Interviewer: A helical leucine, touched by three binder side chains, marks this site on a hemerythrin domain-containing protein from Comamonas.

The target sequence is: MNIDKFKADHLAILSGIQRLRDLTRLGVPAADEIAAALVKFSTTIRLHLAAEDKFLYPSLEKSQDPQIVAMSQRFEREMADIAQRFMAFARNWNVGAKIAADFDGFRRAANLTLKPVWDRMQQENREFYPRIEAM

The starting minibinder, of 85 residues, is: DELSDDEKIIISLIEEFAAFLADRYRVVYRFRLSKSDTPSYSSSGGNPLGYDPDGDYPWFSLRTFLELVKMAVEDLLELIKLIEQ

Predicted complex (target, then binder):
Amino acid sequence: MNIDKFKADHLAILSGIQRLRDLTRLGVPAADEIAAALVKFSTTIRLHLAAEDKFLYPSLEKSQDPQIVAMSQRFEREMADIAQRFMAFARNWNVGAKIAADFDGFRRAANLTLKPVWDRMQQENREFYPRIEAM
Amino acid sequence: DELSDDEKIIISLIEEFAAFLADRYRVVYRFRLSKSDTPSYSSSGGNPLGYDPDGDYPWFSLRTFLELVKMAVEDLLELIKLIEQ
Repeated sequence: MNIDKFKADHLAILSGIQRLRDLTRLGVPAADEIAAALVKFSTTIRLHLAAEDKFLYPSLEKSQDPQIVAMSQRFEREMADIAQRFMAFARNWNVGAKIAADFDGFRRAANLTLKPVWDRMQQENREFYPRIEAM
Repeated sequence: DELSDDEKIIISLIEEFAAFLADRYRVVYRFRLSKSDTPSYSSSGGNPLGYDPDGDYPWFSLRTFLELVKMAVEDLLELIKLIEQ
């Protein structure tokens, strides 16, 4: 099964996390740029999750390989919590003035939220997507 | 006539992306109106879009909204190519 689009989405998401971390290293002066980057980054994630939910996971659930079906269902369930926490984080911190006023709070929330997203993208690249490609 | 499996998937994706864009458009529209002398459009009981029209909610310019539309359309077109393989 060809999943090059989904792999490219993962590269964009990983790159977006790195950009947010780089901007955060600049400190308070980058607060407005961080907020703008977060709006576009959350859009990238939202569109990626919609494509997975509406196309990828339903296609995999039609598979005759019960390991693919079971892995797909487990990954979908586990992603729901990560996605909900990320969307709440993005909504809470999409204002540059708020980021500037509580920069330490932003940094802590970002670290707690972005690491699970990063780890999940790497897990899918390592464990899930190779099996889907071999189908 | 019934829709094919591929047509059902494409329609579902269009509906999801349209709902996302409508939500983003409501943020742009409500934020602009809250900065005028016009009464607020948000409900008295809460903010269903997760923004505060009287607060520091981020401004989505029409340019930013159009950039999000472009992202969604390009993503849809790429998915349609994948579905049609």

How should we read the comparisons?

Designer: All structures and binding effects here are computed, and none is measured. Each candidate is made from the current lead and compared with it. Substituted residues belong to the binder, and the partners they touch, such as that leucine, Leu47, belong to the target.

Interviewer: What happens with aspartate in place of Phe17, which rests on Leu47 and Ala50 from the binder's first helix?

Designer: It ranks worse, and no reliable pose emerges. A carboxylate is probably a poor cover for those nonpolar side chains.

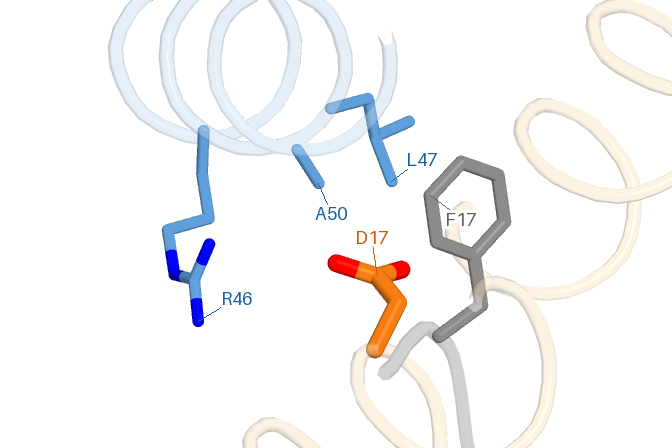
Aspartate (orange) in place of Phe17 (gray), overlaid on the earlier pose, with target Arg46, Leu47 and Ala50 (blue). Dashes in these pictures mark polar contacts in a single prediction; the text counts only contacts that most of the models share.

Interviewer: In the second helix, Asp75 forms a salt bridge with Lys5, touches Leu47 and sits near the like-charged Asp9. What about methionine there?

Designer: That is expected to hurt, and the binder's placement becomes uncertain. Losing a polar partner for this charged patch may outweigh any relief from repulsion.

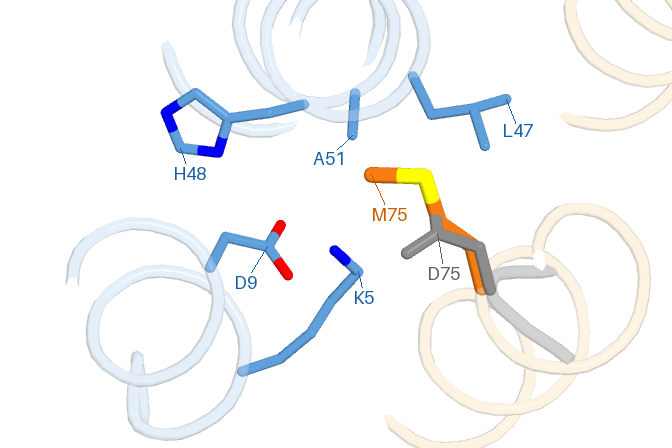
Methionine in place of Asp75, near target Lys5, Asp9 and Leu47.

Interviewer: And histidine in place of Leu79, which meets Lys5 and Ala51 one turn along?

Designer: It is predicted to be damaging. There is no dependable complex to inspect, but a polar ring may suit this spot less than an aliphatic chain.

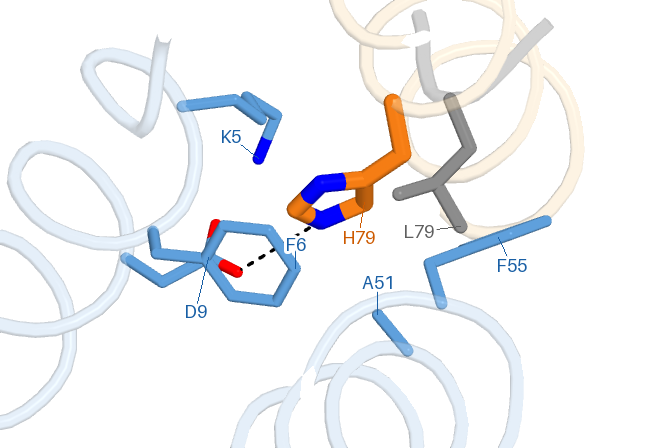
Histidine in place of Leu79, near target Lys5, Phe6 and Ala51.

Interviewer: Met71, also in the second helix, lies against Thr43. How does tyrosine fare there?

Designer: It ranks about the same and is not kept. Tyrosine contacts Thr43, Thr44 and Leu47 and hydrogen-bonds to Thr44, but the pose shifts and binder Phe17 leaves Ala50. The gains and losses may cancel.

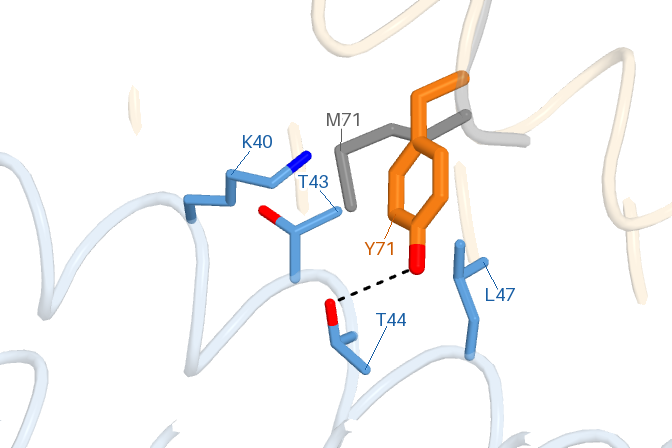
Tyrosine in place of Met71, near target Thr43, Thr44 and Leu47.

Interviewer: Suppose we combine tyrosine in place of Phe17, isoleucine in place of Ala72 and glutamate in place of Leu79. Between them, the originals cover Leu47, Ala50, Lys5 and Ala51.

Designer: This candidate is inferior by the score and has no trustworthy pose. A charge at position 79 could disrupt nonpolar packing, but no single substitution can be blamed.

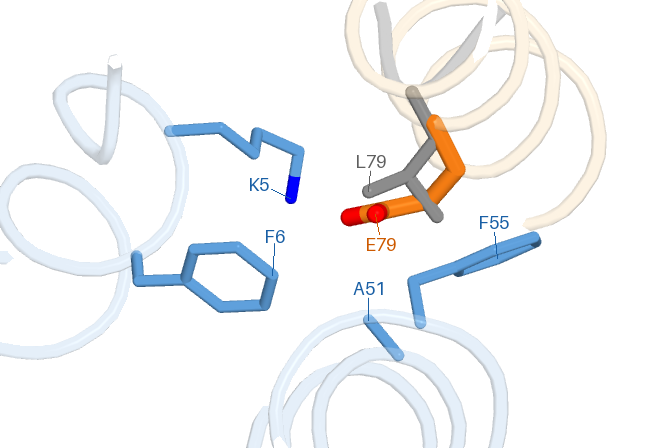
Glutamate in place of Leu79, near target Lys5, Phe6 and Ala51.

Interviewer: What about phenylalanine in place of Asp56, a loop residue with no consistent target partner?

Designer: It is predicted to be tolerated, leaving the current lead unchanged. The ring only grazes Val95, probably burying too little surface to matter.

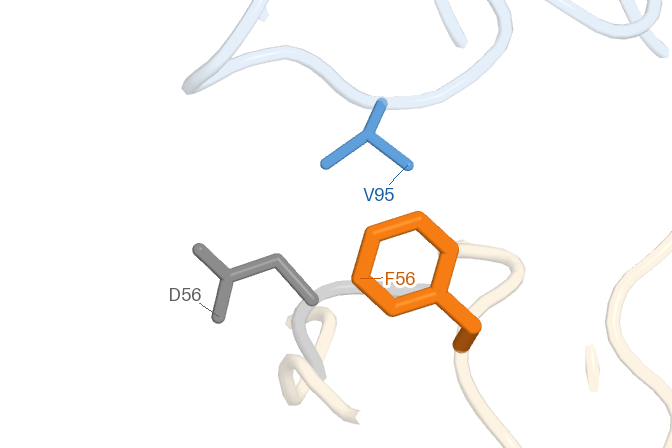
Phenylalanine in place of Asp56, near target Val95, with the old binder overlaid on the new pose.

Interviewer: Back beside Lys5, Asp9 and Leu47, what does valine in place of Asp75 do?

Designer: It ranks worse, with the docking unresolved. Like methionine, valine offers no polar group to Lys5 or Asp9, which may be their shared problem.

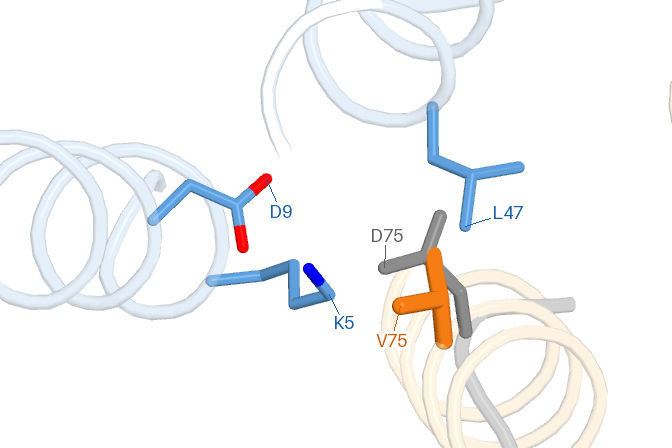
Valine in place of Asp75, near target Lys5, Asp9 and Leu47.

Interviewer: Leu82, late in the second helix, touches Asn2, Phe6 and Phe55. What if it becomes alanine?

Designer: The substitution is predicted to be damaging, and no clear binding arrangement remains. A methyl group presumably cannot span the surface that leucine covers.

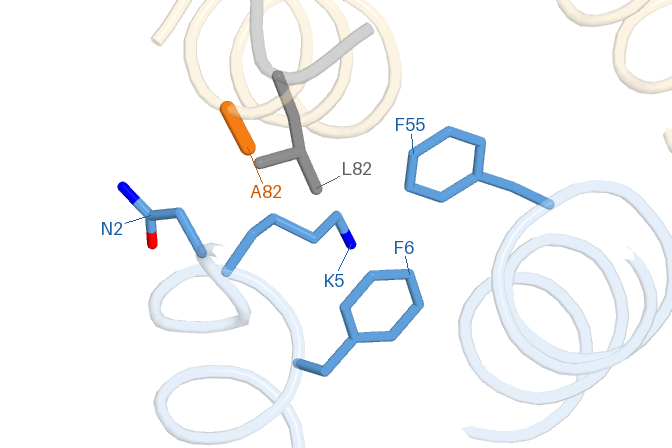
Alanine in place of Leu82, near target Asn2, Phe6 and Phe55.

Interviewer: How about valine in place of Phe17, over Leu47 and Ala50?

Designer: The ranking hardly moves, so phenylalanine stays. Valine still meets Leu47, and binder Ser12 gains a hydrogen bond to Lys54. Nonpolar contact with Leu47 seems to matter more than having a ring.

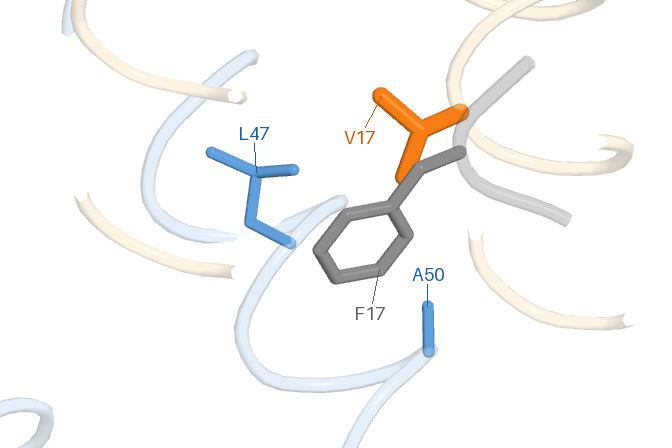
Valine in place of Phe17, near target Leu47 and Ala50.

Interviewer: Ala72 faces Leu47 from the second helix. What does arginine do there?

Designer: It is expected to hurt, and the complex cannot be placed with confidence. A long, charged side chain probably fits badly so close to the leucine.

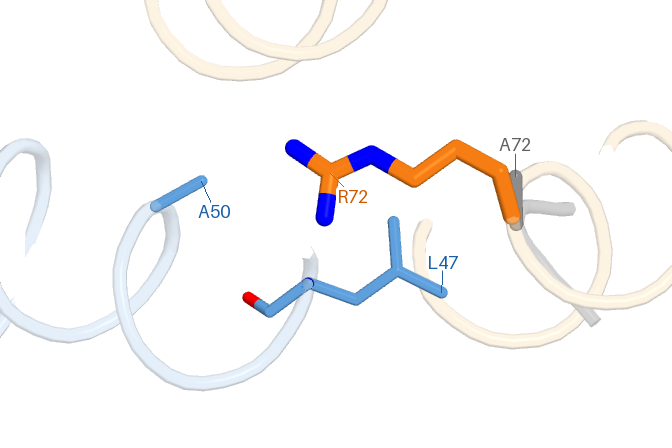
Arginine in place of Ala72, overlaid on the earlier pose, near target Leu47 and Ala50.

Interviewer: Now take phenylalanine in place of Leu13, alanine in place of Asp56 and serine in place of Leu79. Leu13 leans on Lys54 from the first helix, Asp56 has no regular partner, and Leu79 meets Lys5 and Ala51.

Designer: Together they rank worse, without a reliable pose. Another polar residue at position 79 is a plausible cause, though the other substitutions could contribute.

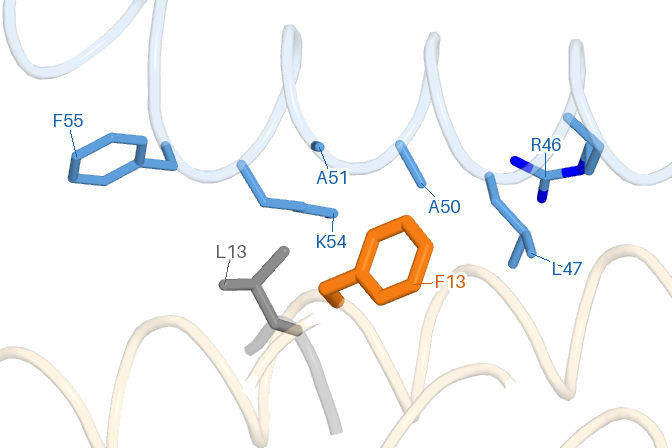
Phenylalanine in place of Leu13, overlaid on the earlier pose, near target Ala50, Lys54 and Phe55.

Interviewer: And tyrosine in place of Asp75, the salt-bridge partner of Lys5?

Designer: It is predicted to be tolerated, and the starting design remains the current lead. Tyrosine lies against Lys5, Asp9, Leu47, His48 and Ala51 and hydrogen-bonds to Asp9, perhaps making up for the salt bridge. Elsewhere in the binder, Ile9 gains contact with Lys54, while Phe20 loses Thr43 and Leu79 loses Ala51.

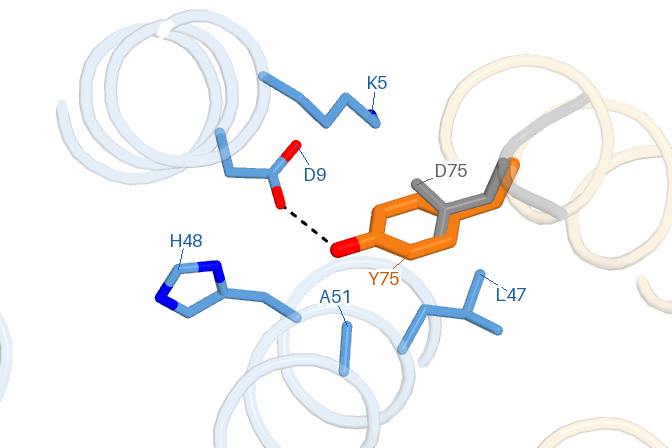
Tyrosine in place of Asp75, near target Lys5, Asp9, Leu47 and His48.

Interviewer: In the first helix, Glu16 forms a salt bridge with Arg46 and touches Ala50. What about threonine in its place?

Designer: It ranks far better and becomes the current lead. Threonine only brushes Ala50 and Lys54, the pose shifts, and binder Phe17 loses Ala50. These contacts do not explain so large a gain, though a shorter side chain might let the helices settle more favorably.

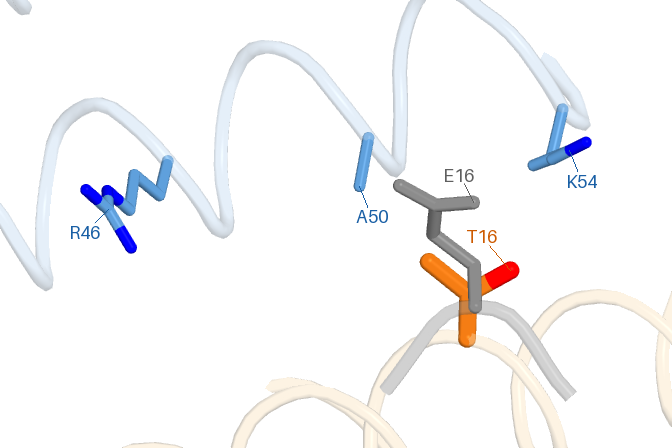
Threonine in place of Glu16, near target Arg46, Ala50 and Lys54.

Interviewer: With Thr16 carried forward, Phe17 rests on Leu47 alone. What does tyrosine do there?

Designer: It is predicted to be advantageous, and joins the current lead. Tyrosine keeps the packing on Leu47 and hydrogen-bonds to that residue's backbone. The added hydroxyl likely anchors the ring without sacrificing nonpolar contact.

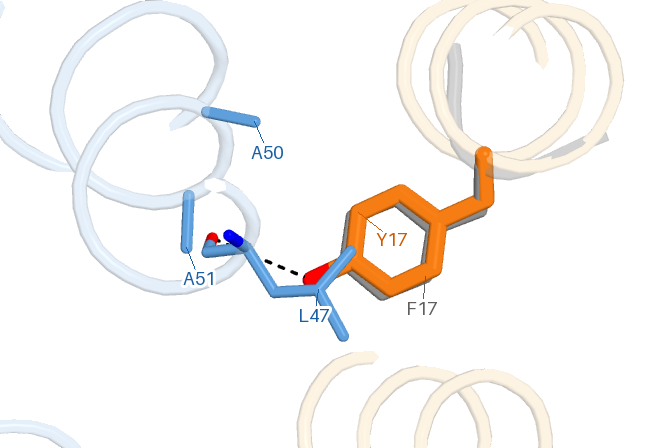
Tyrosine in place of Phe17, near target Leu47, Ala50 and Ala51.

Interviewer: Consider threonine in place of Ala72, histidine in place of Asp75 and valine in place of Leu79. Here Ala72 just skims Leu47, Asp75 still sits by Lys5, Asp9 and Leu47, and Leu79 touches Lys5, Phe6 and Ala51.

Designer: The candidate is superior by the score, so all three are kept. Thr72 rests on Leu47, Val79 meets Ala51, and His75 contacts Lys5, Asp9 and Leu47, with a hydrogen bond to Asp9. Binder Glu78 now forms a salt bridge with Lys5, and binder Leu82 trades Phe55 for Lys5. Replacing repulsion with a hydrogen bond while Lys5 stays paired may help, but the credit belongs to the set.

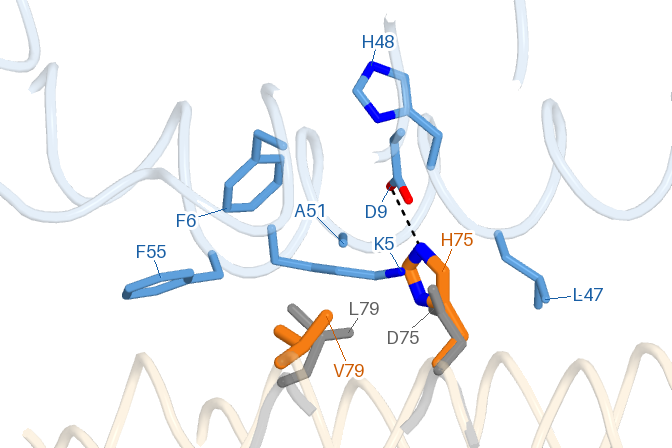
Histidine in place of Asp75 and valine in place of Leu79, near target Lys5, Asp9, Leu47 and Ala51.

Interviewer: What of histidine in place of Leu49, alanine in place of Gly50 and isoleucine in place of Val79? The first two are loop residues grazing Val95, and Val79 sits on Ala51.

Designer: They rank about level with the current lead and are not adopted. Ile79 reaches Lys5 and Phe6 as well as Ala51, while both loop positions lose their light contact. The effects may be small or may offset each other.

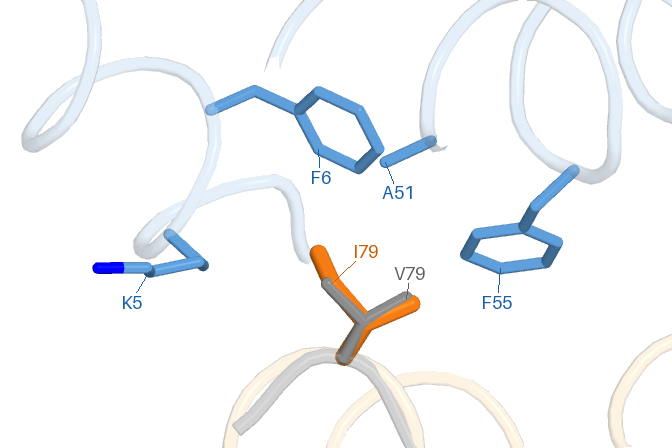
Isoleucine in place of Val79, near target Lys5, Phe6 and Ala51.

Interviewer: And threonine in place of Ile9, which touches Phe55 from the first helix?

Designer: It is predicted to be tolerated, but is not carried forward. Threonine still meets Phe55, and binder Pro58 gains contact with Asn94. A smaller branched side chain apparently suffices here.

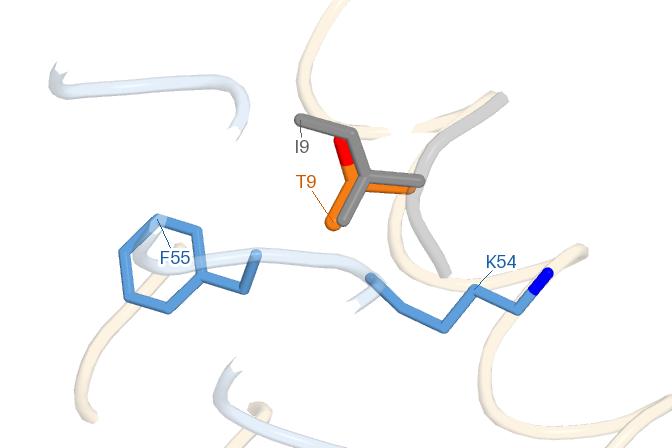
Threonine in place of Ile9, near target Lys54 and Phe55.

Interviewer: Which design comes out best overall?

Designer: The one carrying Thr16, Tyr17, Thr72, His75 and Val79. It ranks far better than the start, and its predicted interface is confident.

Its sequence is: DELSDDEKIIISLIETYAAFLADRYRVVYRFRLSKSDTPSYSSSGGNPLGYDPDGDYPWFSLRTFLELVKMTVEHLLEVIKLIEQ

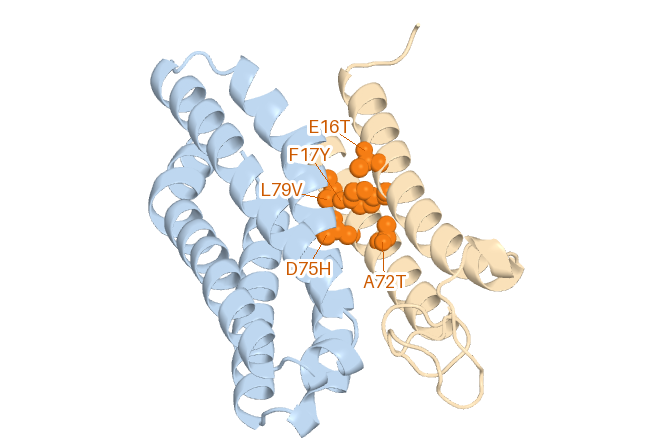
The whole final complex, with the target pale blue, the binder pale orange and side chains that differ from the start as orange spheres.

Interviewer: So what does this target want from a binder?

Designer: The predictions favor two helices that surround target Leu47 with uncharged side chains. Binder position 17 does best with tyrosine, which combines packing with a backbone hydrogen bond. Position 72 suits a small residue such as alanine or threonine, and position 16 strongly favors threonine over glutamate, despite the lost salt bridge.

Near target Lys5 and Asp9, the predictions favor a residue at position 75 that can make a polar bond to one of them, as histidine does in the best combination. Position 79 suits leucine, valine or isoleucine, and position 82 prefers leucine's bulk. The modelled interface also includes binder Phe20, Leu68 and Met71 around Thr43, binder Ile9 and Ile83 on Phe55, and salt bridges from binder Asp5, Glu67 and Glu78 to target lysines, though most of those positions go untested.

The predictions argue against aspartate at 17, arginine at 72, methionine or valine at 75, polar residues at 79 and trimming position 82 to alanine.